User: The target is large ribosomal subunit protein uL24 from Streptococcus equi subsp. zooepidemicus.

Target sequence: MFVKKGDKVRVIAGKDKGVEAVVLKALPKVNKVIVEGVAIIKKHQKPNSENPQGAIVEKEAPIHASNVQVLDKNGVAGRVGYKFVDGKKVRYNKKSGEVLD

Starting nanobody, numbered sequentially along the chain: QVQLVETGGGLVQPGGSLRLSCTASGFRFRFYIMNWVRQAPGKGLEWLSSINGFGDVPLYADSVKGRFTISRDNAKNTLYLQMNSLQPDDTAVYFCAKSYHAGGLEGIDYWGQGTQVTVSS

Folding the sequences together gives this model.
């Protein structure tokens, strides 16, 4: 999957379009990501040791990876390509040419 | 409710400096591109500068590059514009704006009320 945990991304579609934030988790099997502050849902949390009465909590729901673009060090959002640097396969931003790894 | 409130405008002599502030509320400021835009008397809107949500990538129009500096403090939900070497042509109402694109007027979805900057002897 072209996006990894820790990447800075811009959301390019949906209600959170324009958000720039960090990927909290990548879900490669379903091609989705969890992005800080994006797709916030209210989840009813059943009672447990930390919240004995239960709670309504807000958390990020997964979004499809196609809804984000990875930002390079200069803040340029672009599609991810691959190339070899020093014998290692690395990601790069196809719009700017900057290495992402 | 999104609110953007500009402050720091005023009268300044040519060659002087001003620092504009914009306090944001009603949205999660740190996640969005912010902009400064101005409107001189009798003219249309002129995009001046954008800064990404992280605060580390500013963009400037050629007309202000080298004289103006955009910055933000995400802990205070505040956008800044440091304006140096001001000239009479910089006289305008200056607006703070939220957008989903950088580098222009396209994608601006919320505007402040503006603050007047007047550069005159």
């Amino acid at each position: 999957m072209f996006v990894k945990k820790g990447d800075k991304v811009r959301v390019i579609a949906g209600k959170d379009k324009g958000v720039e934030a960090v990927v909290l988790k990548a879900l490669p099997k379903v091609n989705k990501v969890i992005v800080e502050g994006v797709a916030i849902i209210k989840k009813h949390q059943k009672p447990n040791s930390e919240n004995p009465q239960g709670a309504i909590v807000e958390k990020e729901a997964p979004i499809h990876a196609s809804n984000v673009q990875v930002l390079d060090k200069n803040g340029v959002a672009g599609r991810v390509g691959y190339k070899f640097v020093d014998g290692k396969k690395v990601r790069y931003n196809k719009k700017s040419g900057e290495v992402l790894d | 409710q999104v609110q953007l409130v500009e402050t720091g405008g005023g009268l300044v002599q040519p060659g002087g400096s001003l620092r504009l502030s914009c306090t944001a509320s009603g949205f999660r400021f740190r996640f969005y591109i912010m902009n400064w835009v101005r409107q001189a008397p009798g003219k249309g809107l002129e995009w001046l500068s954008s800064i990404n949500g992280f605060g580390d990538v500013p963009l400037y129009a050629d007309s202000v590059k080298g004289r103006f500096t955009i910055s933000r403090d995400n802990a205070k939900n505040t956008l800044y514009l440091q304006m140096n070497s001001l000239q009479p042509d910089d006289t305008a109402v200056y607006f703070c704006a939220k957008s989903y694109h950088a580098g222009g007027l396209e994608g601006i979805d919320y505007w402040g009320q503006g603050t007047q900057v007047t550069v005159s002897s």

All structures and binding effects here are computed, not measured.

The first round is F31->Y in the binder's CDR1. F31 rests against target V19, A21, E36 and G37 and shares a backbone hydrogen bond with E20. After this substitution, does binding go down?

Advisor: Yes, predicted binding goes down, so the starting design remains the parent sequence. Y31 keeps the same contacts, which leaves the loss unexplained, though partly burying a hydroxyl may carry a cost.

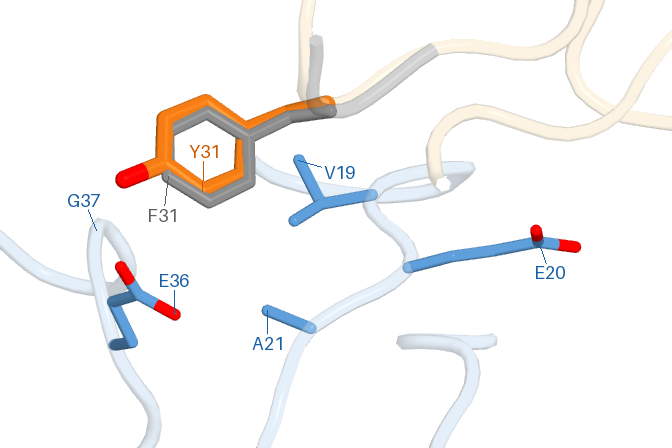
F31->Y is shown with the old side chain in gray, the new one in orange, and target V19, E20, A21, E36 and G37 in blue. Each close-up shows one of several predicted models, with close polar atoms joined by dashes; the discussion ignores those that don't recur across predictions.

User: V57 in CDR2 lies against target N74 and G75. Is the binder improved by V57->R?

Advisor: It appears not; predicted binding worsens sharply, and valine stays. The variant cannot be placed reliably on the target. A long, positive side chain may fit poorly where the compact valine sits.

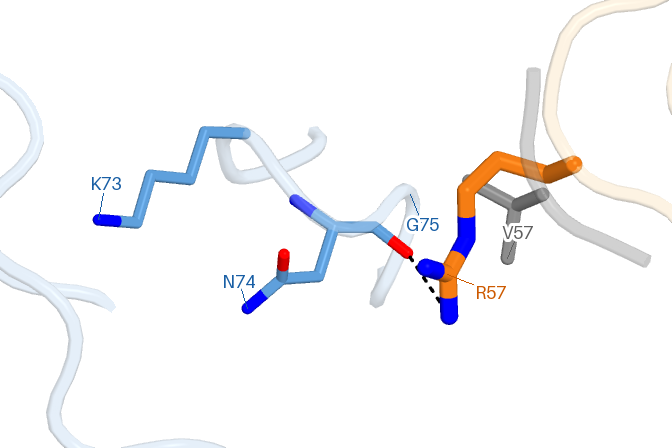
V57->R is shown with target K73, N74 and G75.

User: F54 in CDR2 contacts target K8, E20, A21 and V22. Can you tell me whether F54->Y damages the interface?

Advisor: Yes, binding is predicted to suffer, so the parent sequence is unchanged. The new contacts are uncertain, but this patch of target strands may have no good place for an added hydroxyl.

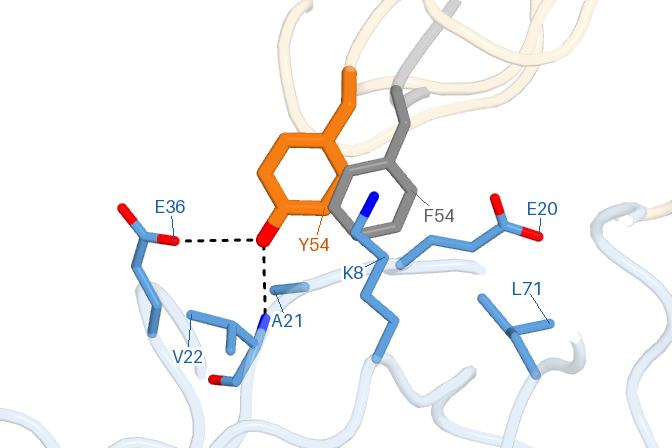
F54->Y appears with target K8, E20, A21, V22, E36 and L71.

User: Y100 in CDR3 leans on target K17. Does the Y100->P variant lose affinity?

Advisor: Yes, it loses predicted affinity and is set aside. No dependable bound structure emerges. Proline restricts the backbone and offers little reach, so it may distort the loop or give up the K17 contact.

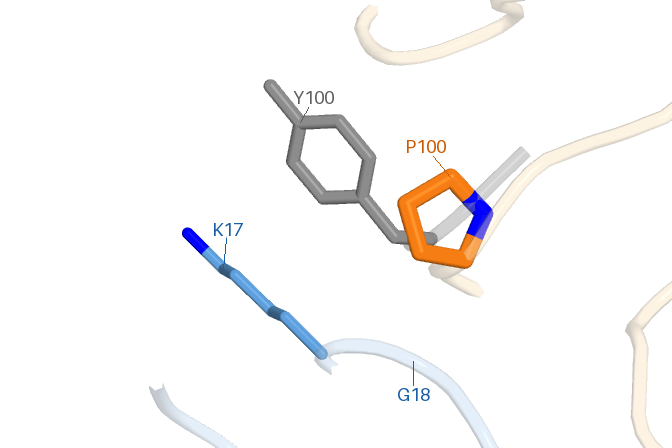
Y100->P is drawn beside target K17 and G18.

User: Following F54->L, which replaces the ring against target K8, E20, A21 and V22, how does the binder compare with the parent sequence?

Advisor: It is predicted to bind far worse, so F54 stays. Its position on the target is unresolved. Leucine is also hydrophobic, which suggests that the size and flat shape of the ring matter here.

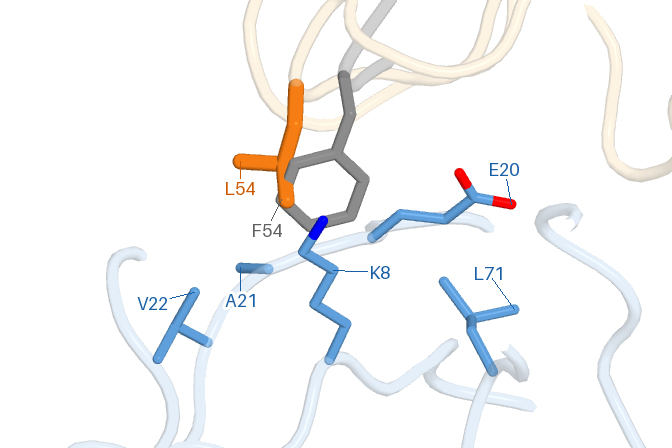
F54->L is shown among target K8, E20, A21, V22 and L71.

User: Binder V57 touches target N74 and G75. After V57->K, does binding go down?

Advisor: Yes, computed binding goes down, and the substitution is dropped. As with arginine, there is no trustworthy bound arrangement, although the loss is smaller. Both results suggest that length, positive charge or both are unwelcome here.

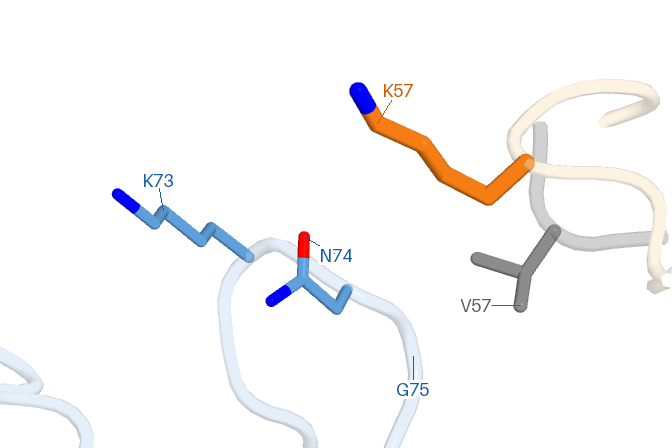
V57->K appears with target K73, N74 and G75.

User: Binder F31 covers target V19, A21, E36 and G37 and bonds to the E20 backbone. Is the binder improved by F31->R?

Advisor: It appears not; predicted binding becomes much worse, and F31 is kept. The new contacts cannot be assigned with confidence. Despite the nearby glutamates, this spot probably prefers a nonpolar ring, which also fits the tyrosine result.

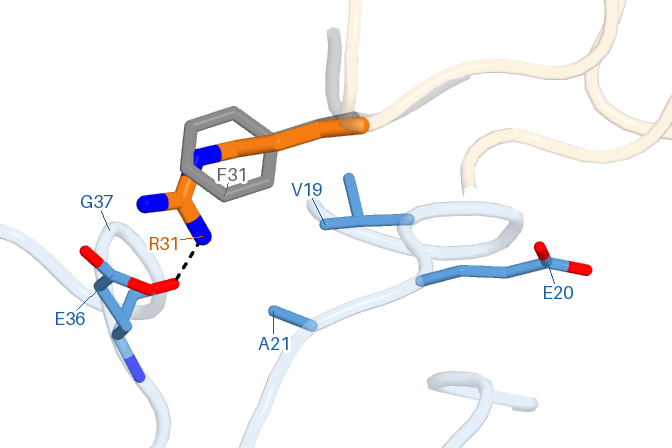
F31->R is drawn with target V19, E20, A21, E36 and G37.

User: H101 in CDR3 has no consistent contact with the target. Can you tell me whether H101->D damages the interface?

Advisor: No, it is predicted to benefit binding, and D101 joins the parent sequence. The aspartate forms a salt bridge with target R10. The gain likely comes from giving that positive side chain a negative partner, which histidine cannot supply.

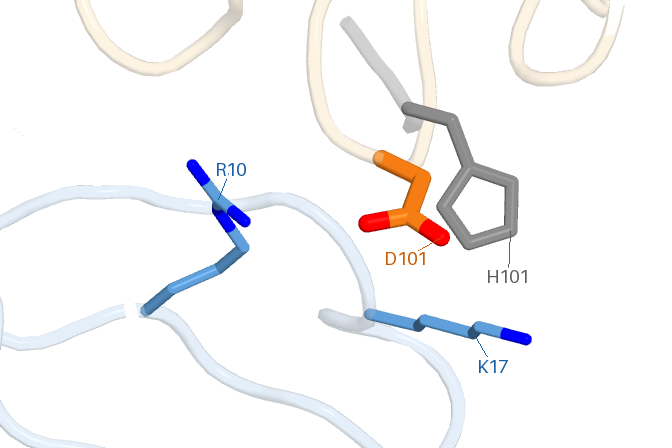
H101->D is shown with target R10 and K17.

User: In this parent sequence, G53 in CDR2 only grazes target E20. Does the G53->A variant lose affinity?

Advisor: No, it gains predicted affinity, and A53 is carried forward. Alanine nestles against E20 and hydrogen-bonds to it through the binder's backbone. The methyl group may fill a small gap while steadying the loop.

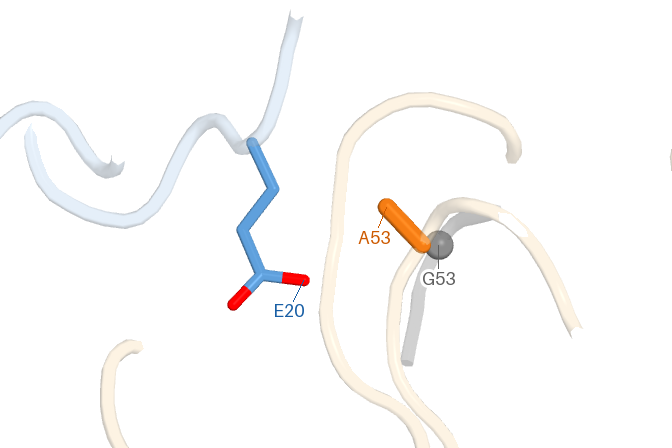
G53->A is drawn beside target E20.

User: Binder V57 now rests on target N74 alone. Following V57->S, how does binding compare with the parent sequence?

Advisor: It is comparable in the predictions, so V57 stays. Serine hydrogen-bonds to the backbone of target N74 and G75. A small polar side chain seems able to trade packing for hydrogen bonds at about equal value.

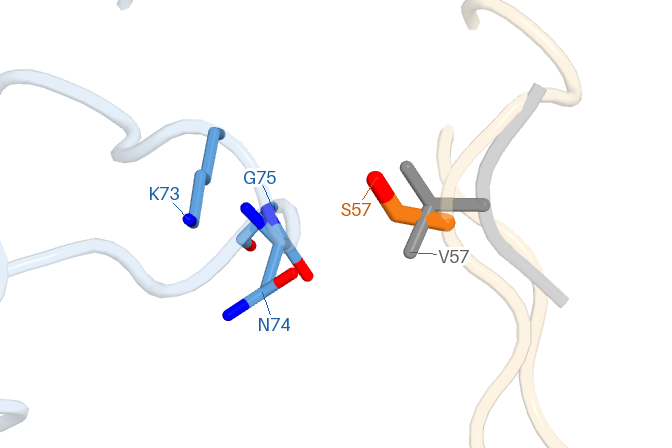
V57->S appears with target K73, N74 and G75.

User: Binder F54 still sits on target K8, E20, A21 and V22. After F54->T, does binding go down?

Advisor: Yes, modelled binding goes down, and F54 is retained. Threonine makes no lasting target contact, and the salt bridge between binder D56 and target K8 also disappears. The ring may both cover this patch and help hold K8 in place for that pairing.

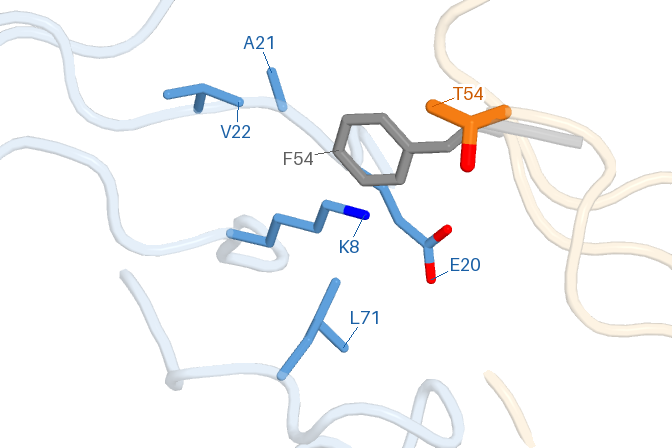
F54->T is shown among target K8, E20, A21, V22 and L71.

User: Y32 in CDR1 lies against target G18 and V19. Is the binder improved by Y32->T?

Advisor: It appears not; predicted binding hardly changes, and the parent sequence keeps Y32. Threonine loses those contacts, while binder I33 gains one with target R10. That may compensate, or the tyrosine may contribute little to begin with.

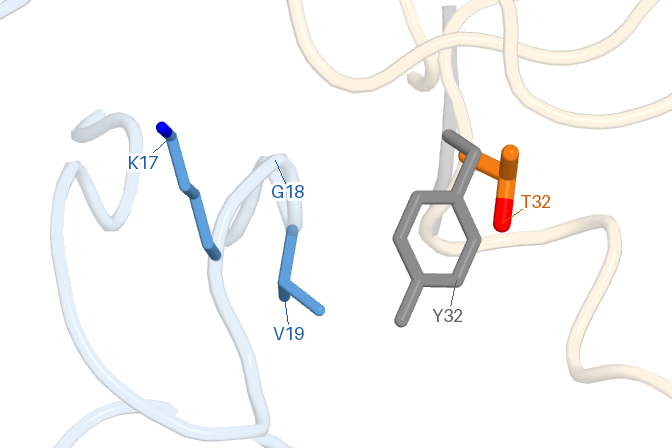
Y32->T is drawn with target K17, G18 and V19.

User: G107 in CDR3 makes no persistent target contact. Can you tell me whether G107->A damages the interface?

Advisor: No, binding is expected to benefit, and A107 enters the parent sequence. Alanine makes no persistent contact either, so the contacts do not explain the gain. One possibility is that replacing a flexible glycine steadies CDR3.

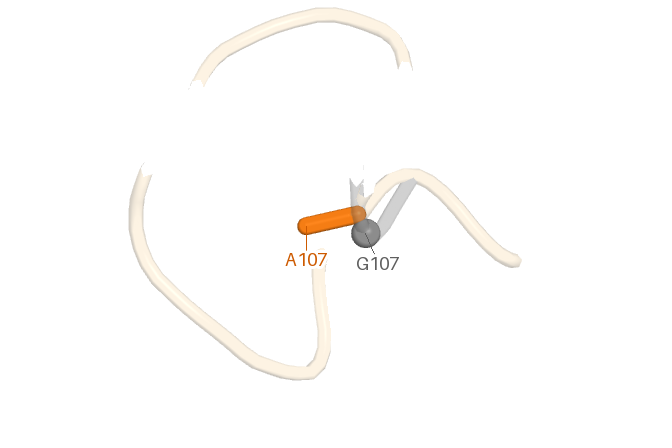
G107->A is shown with no target residue close enough to draw.

User: R30 in CDR1 forms a salt bridge with target E36. Does the R30->K variant lose affinity?

Advisor: No, predicted affinity is preserved, and with no gain R30 stays. Lysine forms the same salt bridge, so either positive side chain seems to serve.

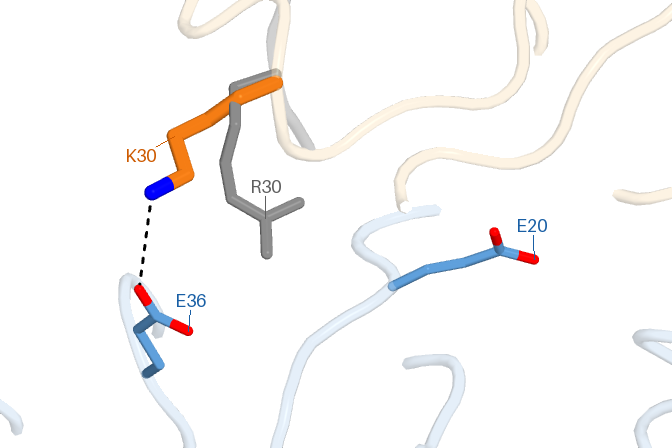
R30->K appears with target E20 and E36.

User: Binder Y100 still contacts target K17. Following Y100->M, how does binding compare with the parent sequence?

Advisor: The variant is modelled to bind comparably, and Y100 remains. Methionine also lies against K17. Together with the proline round, this suggests that an aromatic ring is optional if the residue reaches the lysine and suits the loop's backbone.

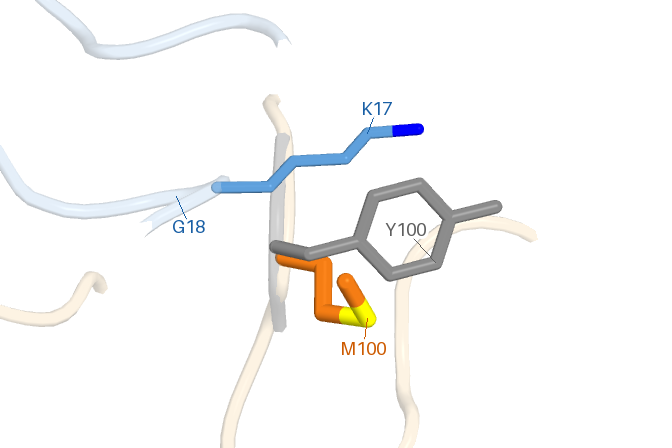
Y100->M is drawn beside target K17 and G18.

User: R28 in CDR1 has a salt bridge with target D16 and a hydrogen bond to the backbone of target G37. After R28->A, does binding go down?

Advisor: No, computed binding stays level, and the parent sequence is unchanged. Alanine loses both interactions, so the contacts alone do not account for this. Water competes for charged and polar groups, which may leave these bonds with little net value.

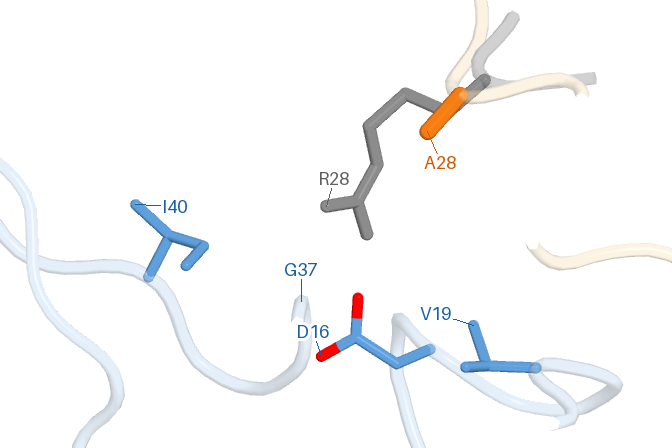
R28->A is shown with target D16, V19, G37 and I40.

User: Binder A53 touches target E20 and hydrogen-bonds to it through its own backbone. Is the binder improved by A53->V?

Advisor: It appears not; predicted binding worsens greatly, so A53 stays. The complex is too uncertain to read contacts from. Since alanine outranks both glycine and valine, the space probably fits a methyl group but not a branched side chain.

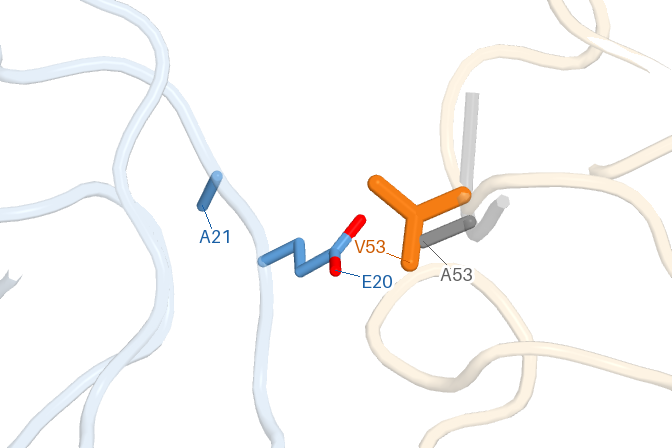
A53->V appears beside target E20 and A21.

User: N52 in CDR2 only brushes target E20. Can you tell me whether N52->S damages the interface?

Advisor: Yes, binding is expected to suffer, and N52 is kept. Serine also just brushes E20. Elsewhere, binder V57 gains contact with target G75, while binder D101 loses its salt bridge with target R10. The asparagine may therefore act indirectly, by supporting the arrangement of the loops.

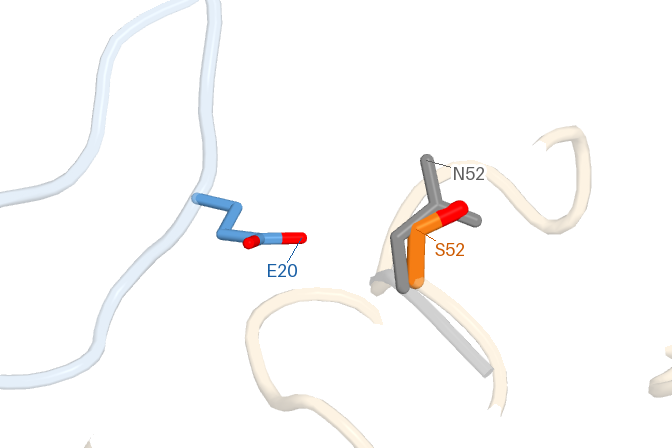
N52->S is drawn with target E20.

User: With binder F54 lying across target K8, E20, A21 and V22, does the F54->M variant lose affinity?

Advisor: Yes, predicted affinity is lost, and F54 stays. Methionine keeps only the K8 contact. A flexible hydrophobic chain apparently cannot cover the surface that the flat ring does.

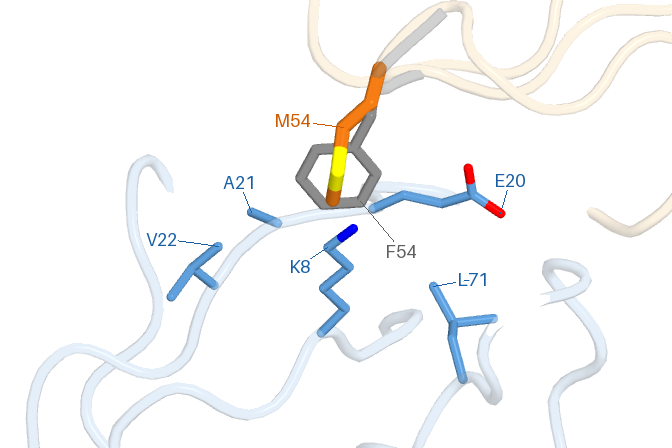
F54->M is shown among target K8, E20, A21, V22 and L71.

User: Which design is best overall?

Advisor: It is the one carrying G53->A + H101->D + G107->A. It is predicted to bind far better than the starting design, and its interface is modelled with confidence.

Final sequence: QVQLVETGGGLVQPGGSLRLSCTASGFRFRFYIMNWVRQAPGKGLEWLSSINAFGDVPLYADSVKGRFTISRDNAKNTLYLQMNSLQPDDTAVYFCAKSYDAGGLEAIDYWGQGTQVTVSS

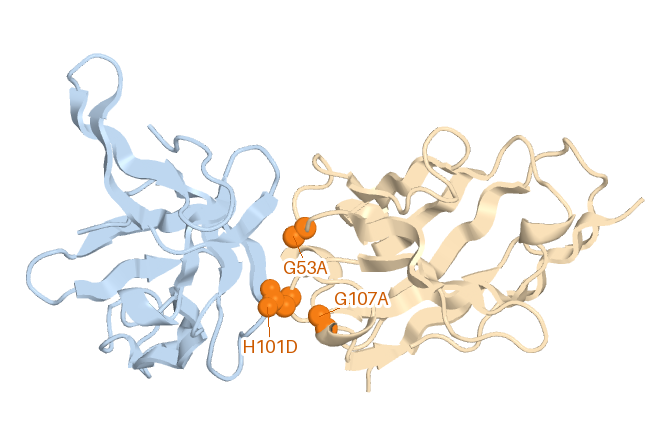
The whole final complex is shown with the target in pale blue, the binder in pale orange, and the side chains from G53->A + H101->D + G107->A as orange spheres.

User: What does this target want from a binder?

Advisor: The predictions favor phenylalanine at binder positions 31 and 54, lying along the target strand from V19 to V22, with F31 also bonding to the E20 backbone. Every replacement tried at either position lowers predicted binding, even tyrosine. Near target E20, they favor alanine at binder position 53 and asparagine at 52. In CDR3, they favor aspartate at 101 to pair with target R10, and alanine at 107, perhaps for its effect on the loop.

Other binder positions look more tolerant when changed singly. Position 30 takes arginine or lysine opposite target E36, 57 takes valine or serine, and 100 takes tyrosine or methionine. R28 and Y32 can give up their contacts at little predicted cost. Binder I33 rests on target E20 and binder D56 pairs with target K8, but neither is varied, so their importance is unknown.

The predictions argue against replacing either phenylalanine, crowding position 53 with a branched side chain, shortening N52 to serine, placing a long positive residue at 57, or putting proline at 100.